Biochemist: The target is a Rap1a immunity protein domain-containing protein from Alphaproteobacteria, possibly just one domain, and the binder is a nanobody.

Target: MRSVLIAAIATAGITGAAQADNYKAMDLMSPCQEADNSARWGEAAETECEQYINGFVAALKATGNAGAGSMICPPEQNTPDEVRWAFMRWVHQDFSPRREMHASEALMETMKEAFPCN

Starting binder, numbered sequentially: DVQLVESGGGLVQPGGSLRLSCAASGDISILLRLGWYRQAPGKQRELVATITKGGKIKYADSVKGRFTISRDNAKNTVYLQMNSLRPEDTAVYYCNAIEKPTEYGMPEYWGQGTLVTVSS

Structure prediction before any mutation:
């Protein structure tokens, strides 16, 4: 998580710090969408998206909130991409209010809807 | 609007090969990802392989080294070459595509499914 925010804002300088306090679903959406357009041009964006998602999923697992016996069962295969696509879909299902949510809250809702344990 | 047309399924002996095709109608440039999923009797649908617009390819662990996904952009077609087939690969195989999102949604399309049966 730390490296994602620092890398994304490093060239922006001072103004990026104030907006980083409110990392919205739209702020995560940008690098996550760019990951699909061009691997060669979007490598830093892909890394930013995947690191955020992998950190989020790892925190859910470490706190006992994901996996067998919990409410959320993250995909076992291609985890960052499957979660990324689910996140993009979830936000765009009700775009206007969901783009303004904190990124982590949007990801939590995404995981509950797309990857429930059965 | 995108339509997916699958072909290439059938009956094959263990150790055999099949090539699945998925022709996408319309402008493939609106698609973020094309992929193959499968569903065996009594099991959940599972990932087999994906290829993104940017060319990133991923495989399920159970098929790595045996299956190859590829894309022909000029033909708007995605292929799944399946080699060294095993009875465990028996399933209905589905082509899947995800469209570029807009403020109105992020459409997802599925083919009709094609049955692959691996048995002696």
């Amino acid at each position: 998580m730390r490296s994602v925010l620092i890398a994304a804002i490093a060239t922006a300088g001072i103004t990026g710090a104030a907006q980083a306090d409110n990392y919205k679903a739209m702020d995560l959406m940008s690098p996550c969408q760019e990951a699909d357009n061009s691997a060669r041009w979007g490598e830093a964006a892909e890394t930013e998206c995947e690191q955020y998602i992998n950190g989020f999923v790892a925190a859910l697992k470490a706190t006992g909130n994901a996996g067998a016996g919990s409410m959320i069962c993250p995909p076992e295969q291609n985890t960052p991409d499957e979660v990324r696509w689910a996140f993009m879909r979830w936000v765009h299902q009700d775009f206007s209010p969901r783009r303004e949510m904190h990124a982590s809250e949007a990801l939590m809702e995404t995981m509950k809807e797309a990857f429930p344990c059965n | 609007d995108v339509q997916l047309v699958e072909s290439g399924g059938g009956l094959v002996q263990p150790g055999g090969s099949l090539r699945l095709s998925c022709a996408a109608s319309g402008d493939i440039s609106i698609l973020l990802r094309l992929g193959w999923y499968r569903q065996a009797p009594g099991k959940q649908r599972e990932l087999v392989a994906t290829i993104t617009k940017g060319g990133k390819i991923k495989y399920a662990d159970s098929v790595k080294g045996r299956f190859t996904i590829s894309r022909d952009n000029a033909k708007n077609t995605v292929y799944l070459q399946m080699n060294s087939l095993r009875p465990e690969d028996t399933a209905v195989y589905y082509c899947n595509a995800i469209e570029k999102p807009t403020e109105y949604g992020m459409p997802e399309y599925w083919g009709q499914g094609t049955l692959v049966t691996v048995s002696s």

Where does it sit?

Structural biologist: On a mostly helical surface that includes target Asp36, Glu82, Trp85, Arg89 and His92. All structures and outcomes here come from prediction, not measurement. Each trial edits the incumbent, the best binder so far.

Biochemist: In CDR1, Arg33 pairs with target Glu82 and, like CDR2's Thr52, touches target Trp85. CDR3's Gly105 grazes target His92. What does R33G+T52S+G105A do to binding?

Structural biologist: It weakens predicted binding sharply, and no reliable pose emerges. Glycine may leave the tryptophan uncovered, but the edits can't be separated.

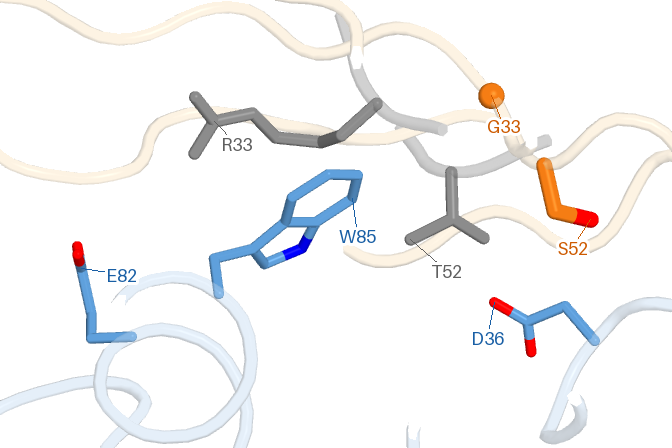
R33G and T52S near target Asp36, Glu82 and Trp85, with old side chains gray, new ones orange and target residues blue. Here and below, any dashes link polar atoms that lie close in one sampled model; the discussion ignores those that don't recur across predictions.

Biochemist: CDR2's Lys56 forms salt bridges with target Glu46, Glu50 and Asp81, while CDR3's Glu103 brushes target His92 and Phe95. Does K56N+E103N make a better binder?

Structural biologist: No, a much worse one in prediction, with uncertain placement. Neutral asparagine probably suits that acidic cluster poorly.

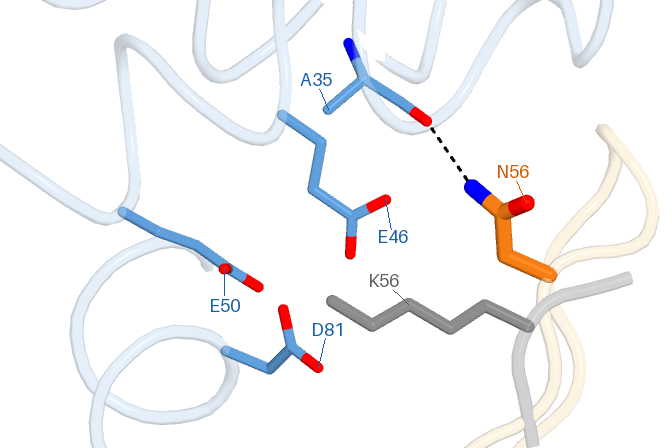
K56N near target Glu46, Glu50 and Asp81.

Biochemist: R33S+Y104F+G105V changes Arg33 again, plus two CDR3 residues skimming target His92. Does it beat the incumbent?

Structural biologist: No, it's predicted to be far poorer and doesn't dock convincingly. Again, a short residue at 33 may be responsible.

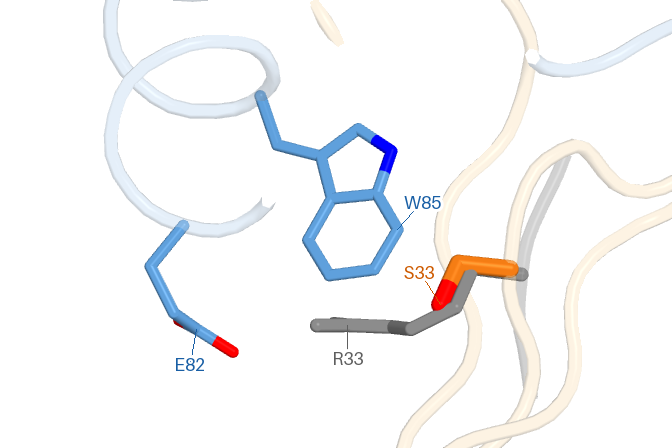
R33S overlaid on the incumbent's pose, near target Glu82 and Trp85.

Biochemist: CDR1's Leu32 rests against target Asp36, and CDR3's Thr102 grazes target His92. Is L32K+T102V bad news?

Structural biologist: Yes, predicted binding suffers badly, leaving no trustworthy pose. Despite the nearby acid, position 32 may need leucine's shape more than a charge.

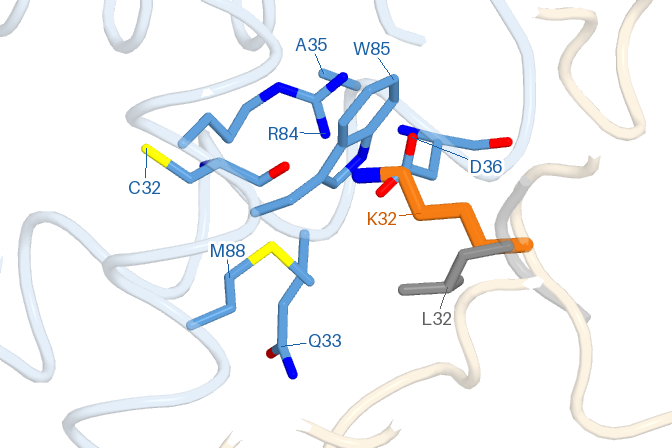
L32K overlaid on the incumbent's pose, near target Asp36, Trp85 and Met88.

Biochemist: In CDR3, Ile98 contacts target Trp85, and Met106 lies against target Met88 and Arg89. What does I98K+M106Q do?

Structural biologist: It greatly weakens modelled binding, and the pose is unresolved. Both edits put polar groups into what looks like a hydrophobic contact.

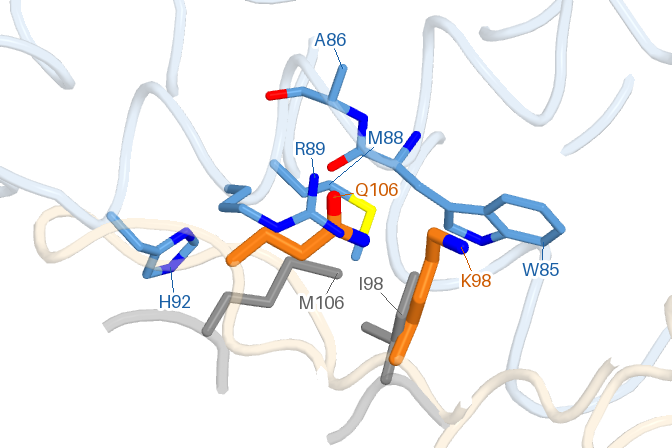
I98K and M106Q overlaid on the incumbent's pose, near target Trp85, Met88 and Arg89.

Biochemist: Does T52I+K56H+E103I improve the binder? Those positions meet the target's Trp85, acidic cluster and His92/Phe95 patch, respectively.

Structural biologist: No, it's predicted to be worse. Ile52 meets target Asp36 and Ile103 target Phe95, but His56 hardly reaches target Glu46, and other contacts with target Gln77 and Trp85 disappear. The missing salt bridges plausibly contribute.

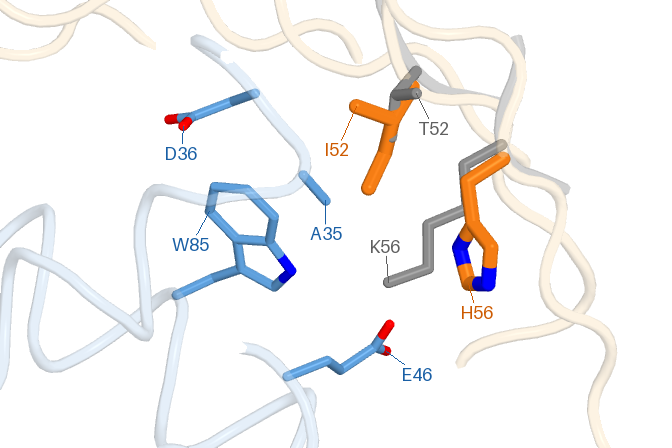
T52I and K56H near target Asp36, Glu46 and Trp85, with the old binder overlaid on the new pose.

Biochemist: Arg33 pairs with target Glu82, and CDR3's Glu108 with target Arg89. Is R33K+E108V better than the incumbent?

Structural biologist: Yes, it's the better predicted binder and becomes the incumbent. Both salt bridges go, but Lys33 still leans on target Trp85, and Val108 nestles against target Arg89. Packing may matter more than charge pairing here.

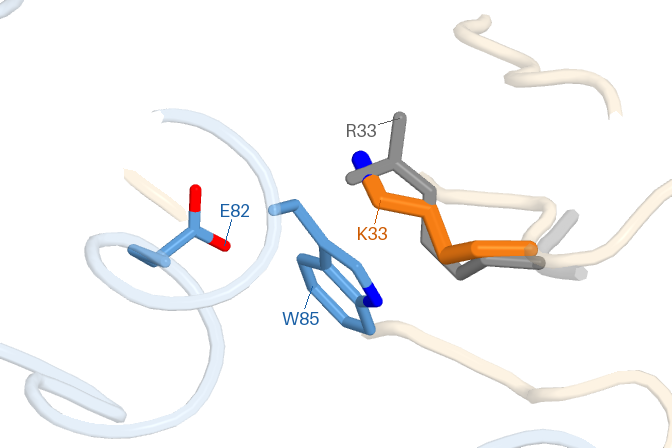
R33K near target Glu82 and Trp85.

Biochemist: CDR3's Pro101 touches target Met88 and His92, and Gly105 now shares a backbone hydrogen bond with that histidine. Does P101N+G105Q hurt?

Structural biologist: Yes, predicted binding falls steeply, with no dependable pose. Proline's rigidity and glycine's backbone freedom may both shape this loop.

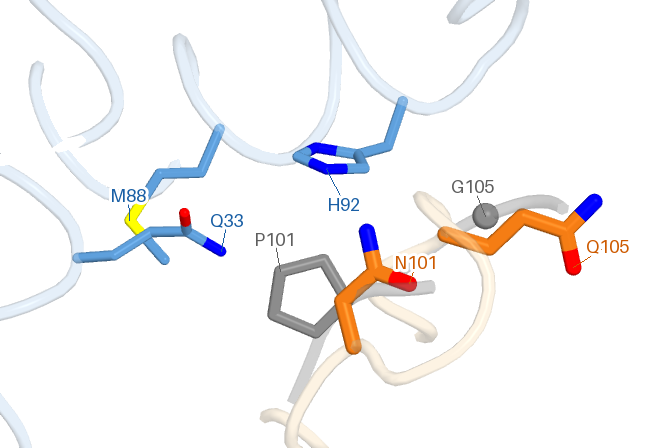
P101N and G105Q overlaid on the incumbent's pose, near target Gln33, Met88 and His92.

Biochemist: Glu103 brushes target His92 and Phe95, Met106 covers target Met88 and Arg89, and Val108 touches that arginine too. What does E103P+M106F+V108E do?

Structural biologist: It weakens predicted binding greatly. Pro103 meets target Phe95, Phe106 adds target His92, and Glu108 regains its salt bridge. Binder Leu47 and Thr50 lose target Gln77 and Trp85, respectively, but the contacts don't explain so large a drop.

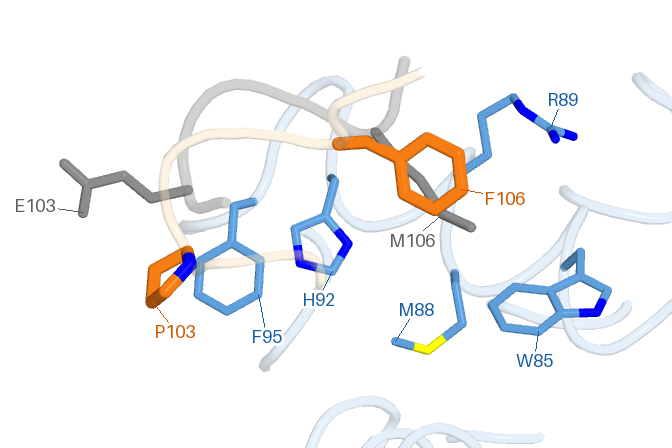
E103P and M106F near target Met88, Arg89, His92 and Phe95.

Biochemist: Leu32 sits against target Asp36, and Gly105 bonds to target His92. Does L32S+G105E make a better binder?

Structural biologist: No, a far worse one by prediction, without a credible pose. Serine may offer too little packing, or glutamate may disturb the CDR3 backbone.

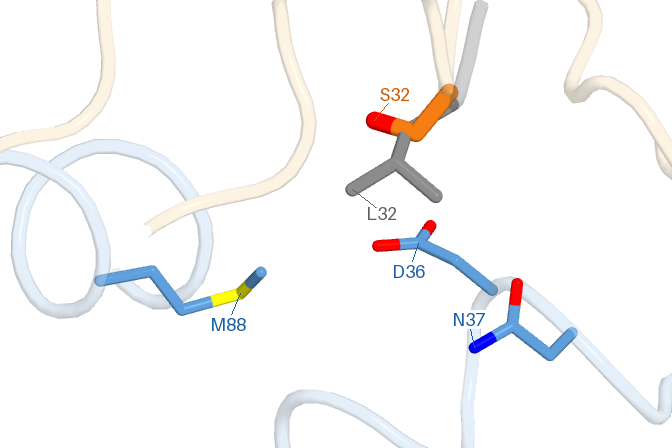
L32S overlaid on the incumbent's pose, near target Asp36, Asn37 and Met88.

Biochemist: Lys33 touches target Trp85, CDR2's Gly54 shares a backbone hydrogen bond with target Asp36, and Thr102 skims target His92. Does K33R+G54Y+T102N outdo the incumbent?

Structural biologist: No, it's expected to bind far more poorly, and its placement is unclear. Arginine has docked before, so suspicion falls on bulky Tyr54 or on Asn102.

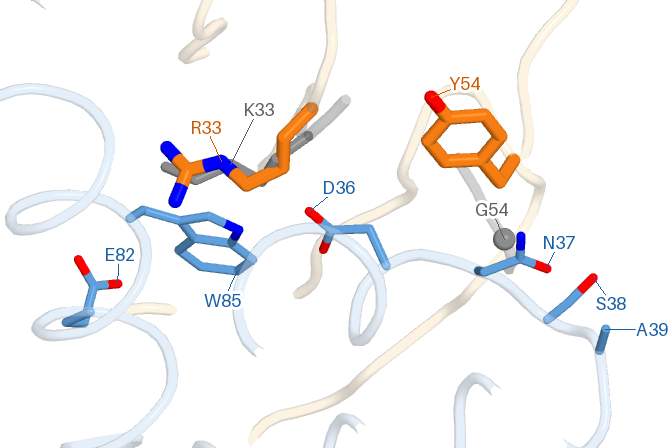
K33R and G54Y near target Asp36, Ser38, Glu82 and Trp85.

Biochemist: L31F+G54N+K100Q changes that same glycine, plus CDR1's Leu31 and CDR3's Lys100, neither in steady contact. Is it bad news?

Structural biologist: No, predicted binding rises, and this becomes the incumbent. Asn54 keeps the backbone bond and adds hydrogen bonds to the backbone of target Ala35 and Ser38. Gln100 bonds to target Asn37, while Phe31 makes no lasting contact. Binder Lys56 trades target Asp81 for Asp36, and Lys58 gains target Glu46. The amides, able to donate and accept hydrogen bonds, likely suit this polar stretch.

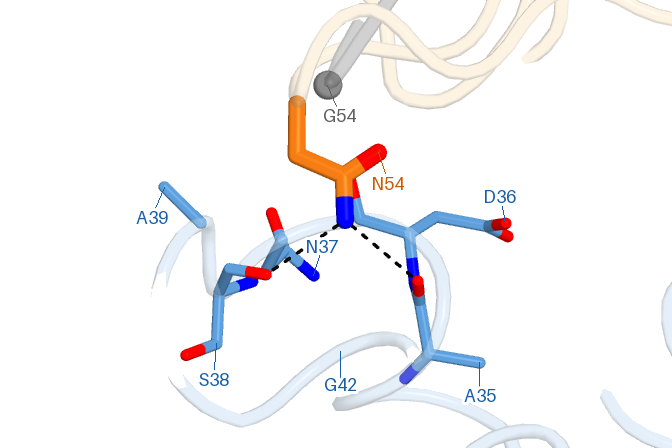
G54N near target Ala35, Asp36, Asn37 and Ser38.

Biochemist: Leu32 now touches target Asp36 and Met88, Lys33 target Trp85, and Thr102, lightly, target His92. What does L32F+K33A+T102N do?

Structural biologist: It weakens modelled binding severely, with no settled pose. Phenylalanine may crowd the interface, or alanine may fall short of the tryptophan.

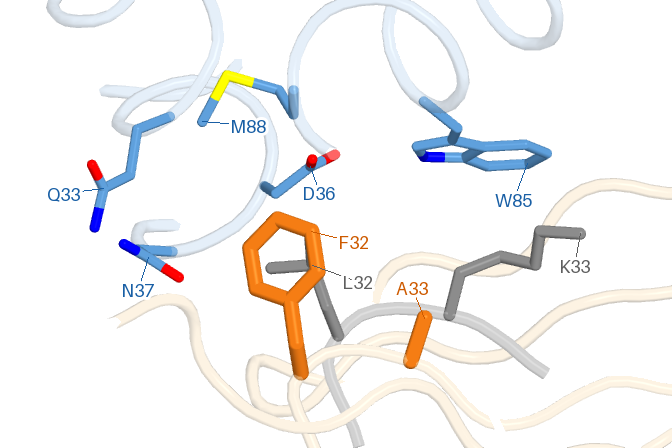
L32F and K33A near target Asp36, Trp85 and Met88.

Biochemist: CDR2's Thr50 and Ile98 both contact target Trp85, and Glu103 now rests on target Phe95. Does T50I+I98P+E103T improve things?

Structural biologist: No, the prediction is much worse, and docking is unreliable. Proline could distort the base of CDR3, though the other edits may contribute.

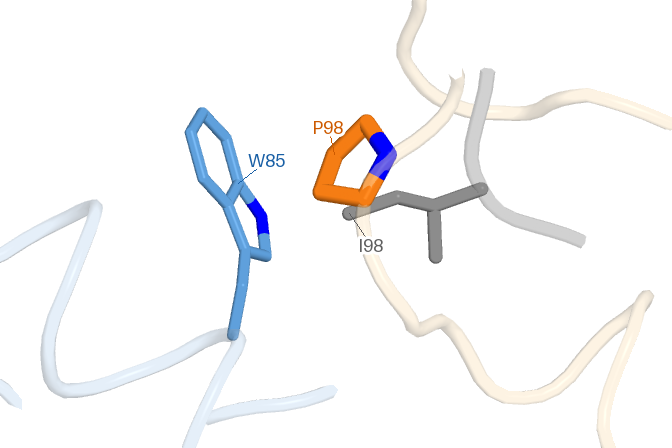
I98P overlaid on the incumbent's pose, near target Trp85.

Biochemist: Gln100 bonds to target Asn37, Met106 covers target Met88, and both Met106 and Val108 touch target Arg89. Is Q100L+M106D+V108Y the better binder?

Structural biologist: No, it's far poorer in prediction and lacks a believable pose. Leucine's side chain cannot hydrogen-bond, and aspartate probably sacrifices methionine's packing.

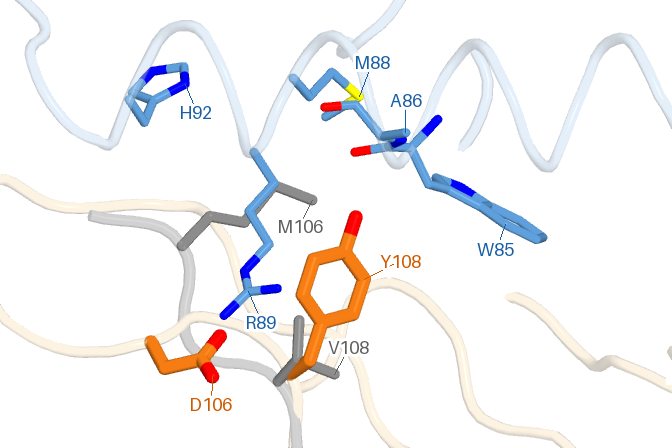
M106D and V108Y overlaid on the incumbent's pose, near target Trp85, Met88 and Arg89.

Biochemist: K33R+Q100K+V108E restores starting residues opposite target Trp85, Asn37 and Arg89. Does binding suffer?

Structural biologist: Yes, predicted binding declines. Arg33 still touches the tryptophan and Glu108 recovers its salt bridge, but Lys100 only grazes target Asn37. That lost hydrogen bond may contribute, and Asn54 and Phe31 evidently don't preserve the full gains alone.

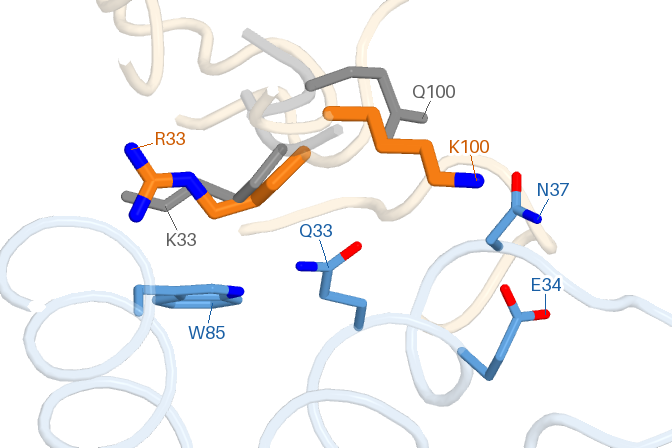
K33R and Q100K near target Gln33, Glu34, Asn37 and Trp85.

Biochemist: Thr52 now sits against target Asp36, while CDR1's Ile30 and CDR3's Glu99 have no steady partner. What does I30S+T52S+E99Q do?

Structural biologist: It strengthens predicted binding and is carried forward. Ser52 hydrogen-bonds to target Asp36, while Ser30 and Gln99 still lack stable contacts. Binder Lys53 gains target Asn37, and Met106 gains target Trp85. The smaller serine may aim its hydroxyl better, though its earlier appearance in a much poorer variant suggests context matters.

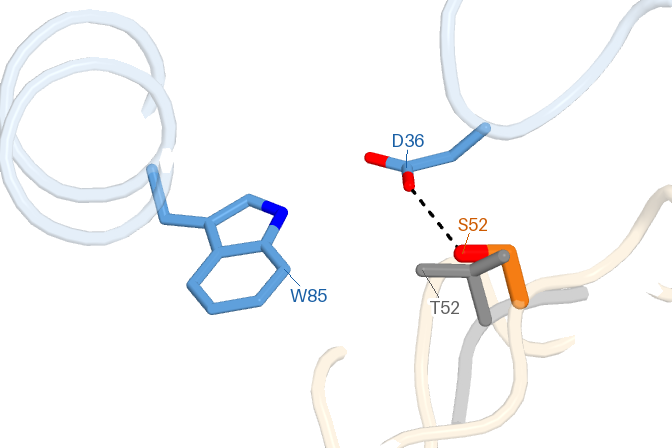
T52S near target Asp36 and Trp85.

Biochemist: Which design is best overall?

Structural biologist: That one, which combines R33K+E108V, L31F+G54N+K100Q and I30S+T52S+E99Q. It's predicted to bind far better than the start, with a confidently modelled interface.

Final binder: DVQLVESGGGLVQPGGSLRLSCAASGDISSFLKLGWYRQAPGKQRELVATISKNGKIKYADSVKGRFTISRDNAKNTVYLQMNSLRPEDTAVYYCNAIQQPTEYGMPVYWGQGTLVTVSS

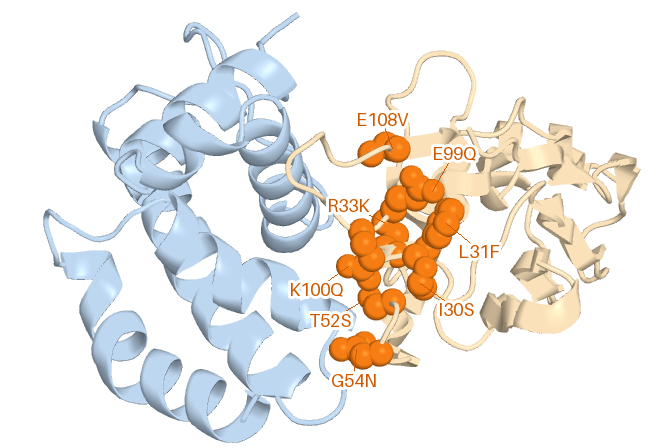
The final complex, with the target pale blue, the binder pale orange and side chains that differ from the start as orange spheres.

Biochemist: So what does this target want?

Structural biologist: The predictions favor close packing over target Trp85, Met88, Arg89 and His92, supplied by binder Leu32, Lys33, Thr50, Ile98, Pro101, Met106 and Val108. Along target Ala35 to Ser38, they favor neutral hydrogen-bonding side chains: Ser52, Asn54 and Gln100. Binder Lys56 and Lys58 supply positive charge for target Glu46 and Asp81, and framework Tyr37 bonds to target Glu82.

Since edits always come in groups, individual preferences remain inferences. Still, the predictions argue against shrinking binder position 33 to glycine, alanine or serine, removing the charge at 56, adding an aromatic at 54, or replacing Leu32, Ile98, Pro101, Gly105 or Met106. Nor do they favor restoring a salt bridge to target Arg89 for its own sake.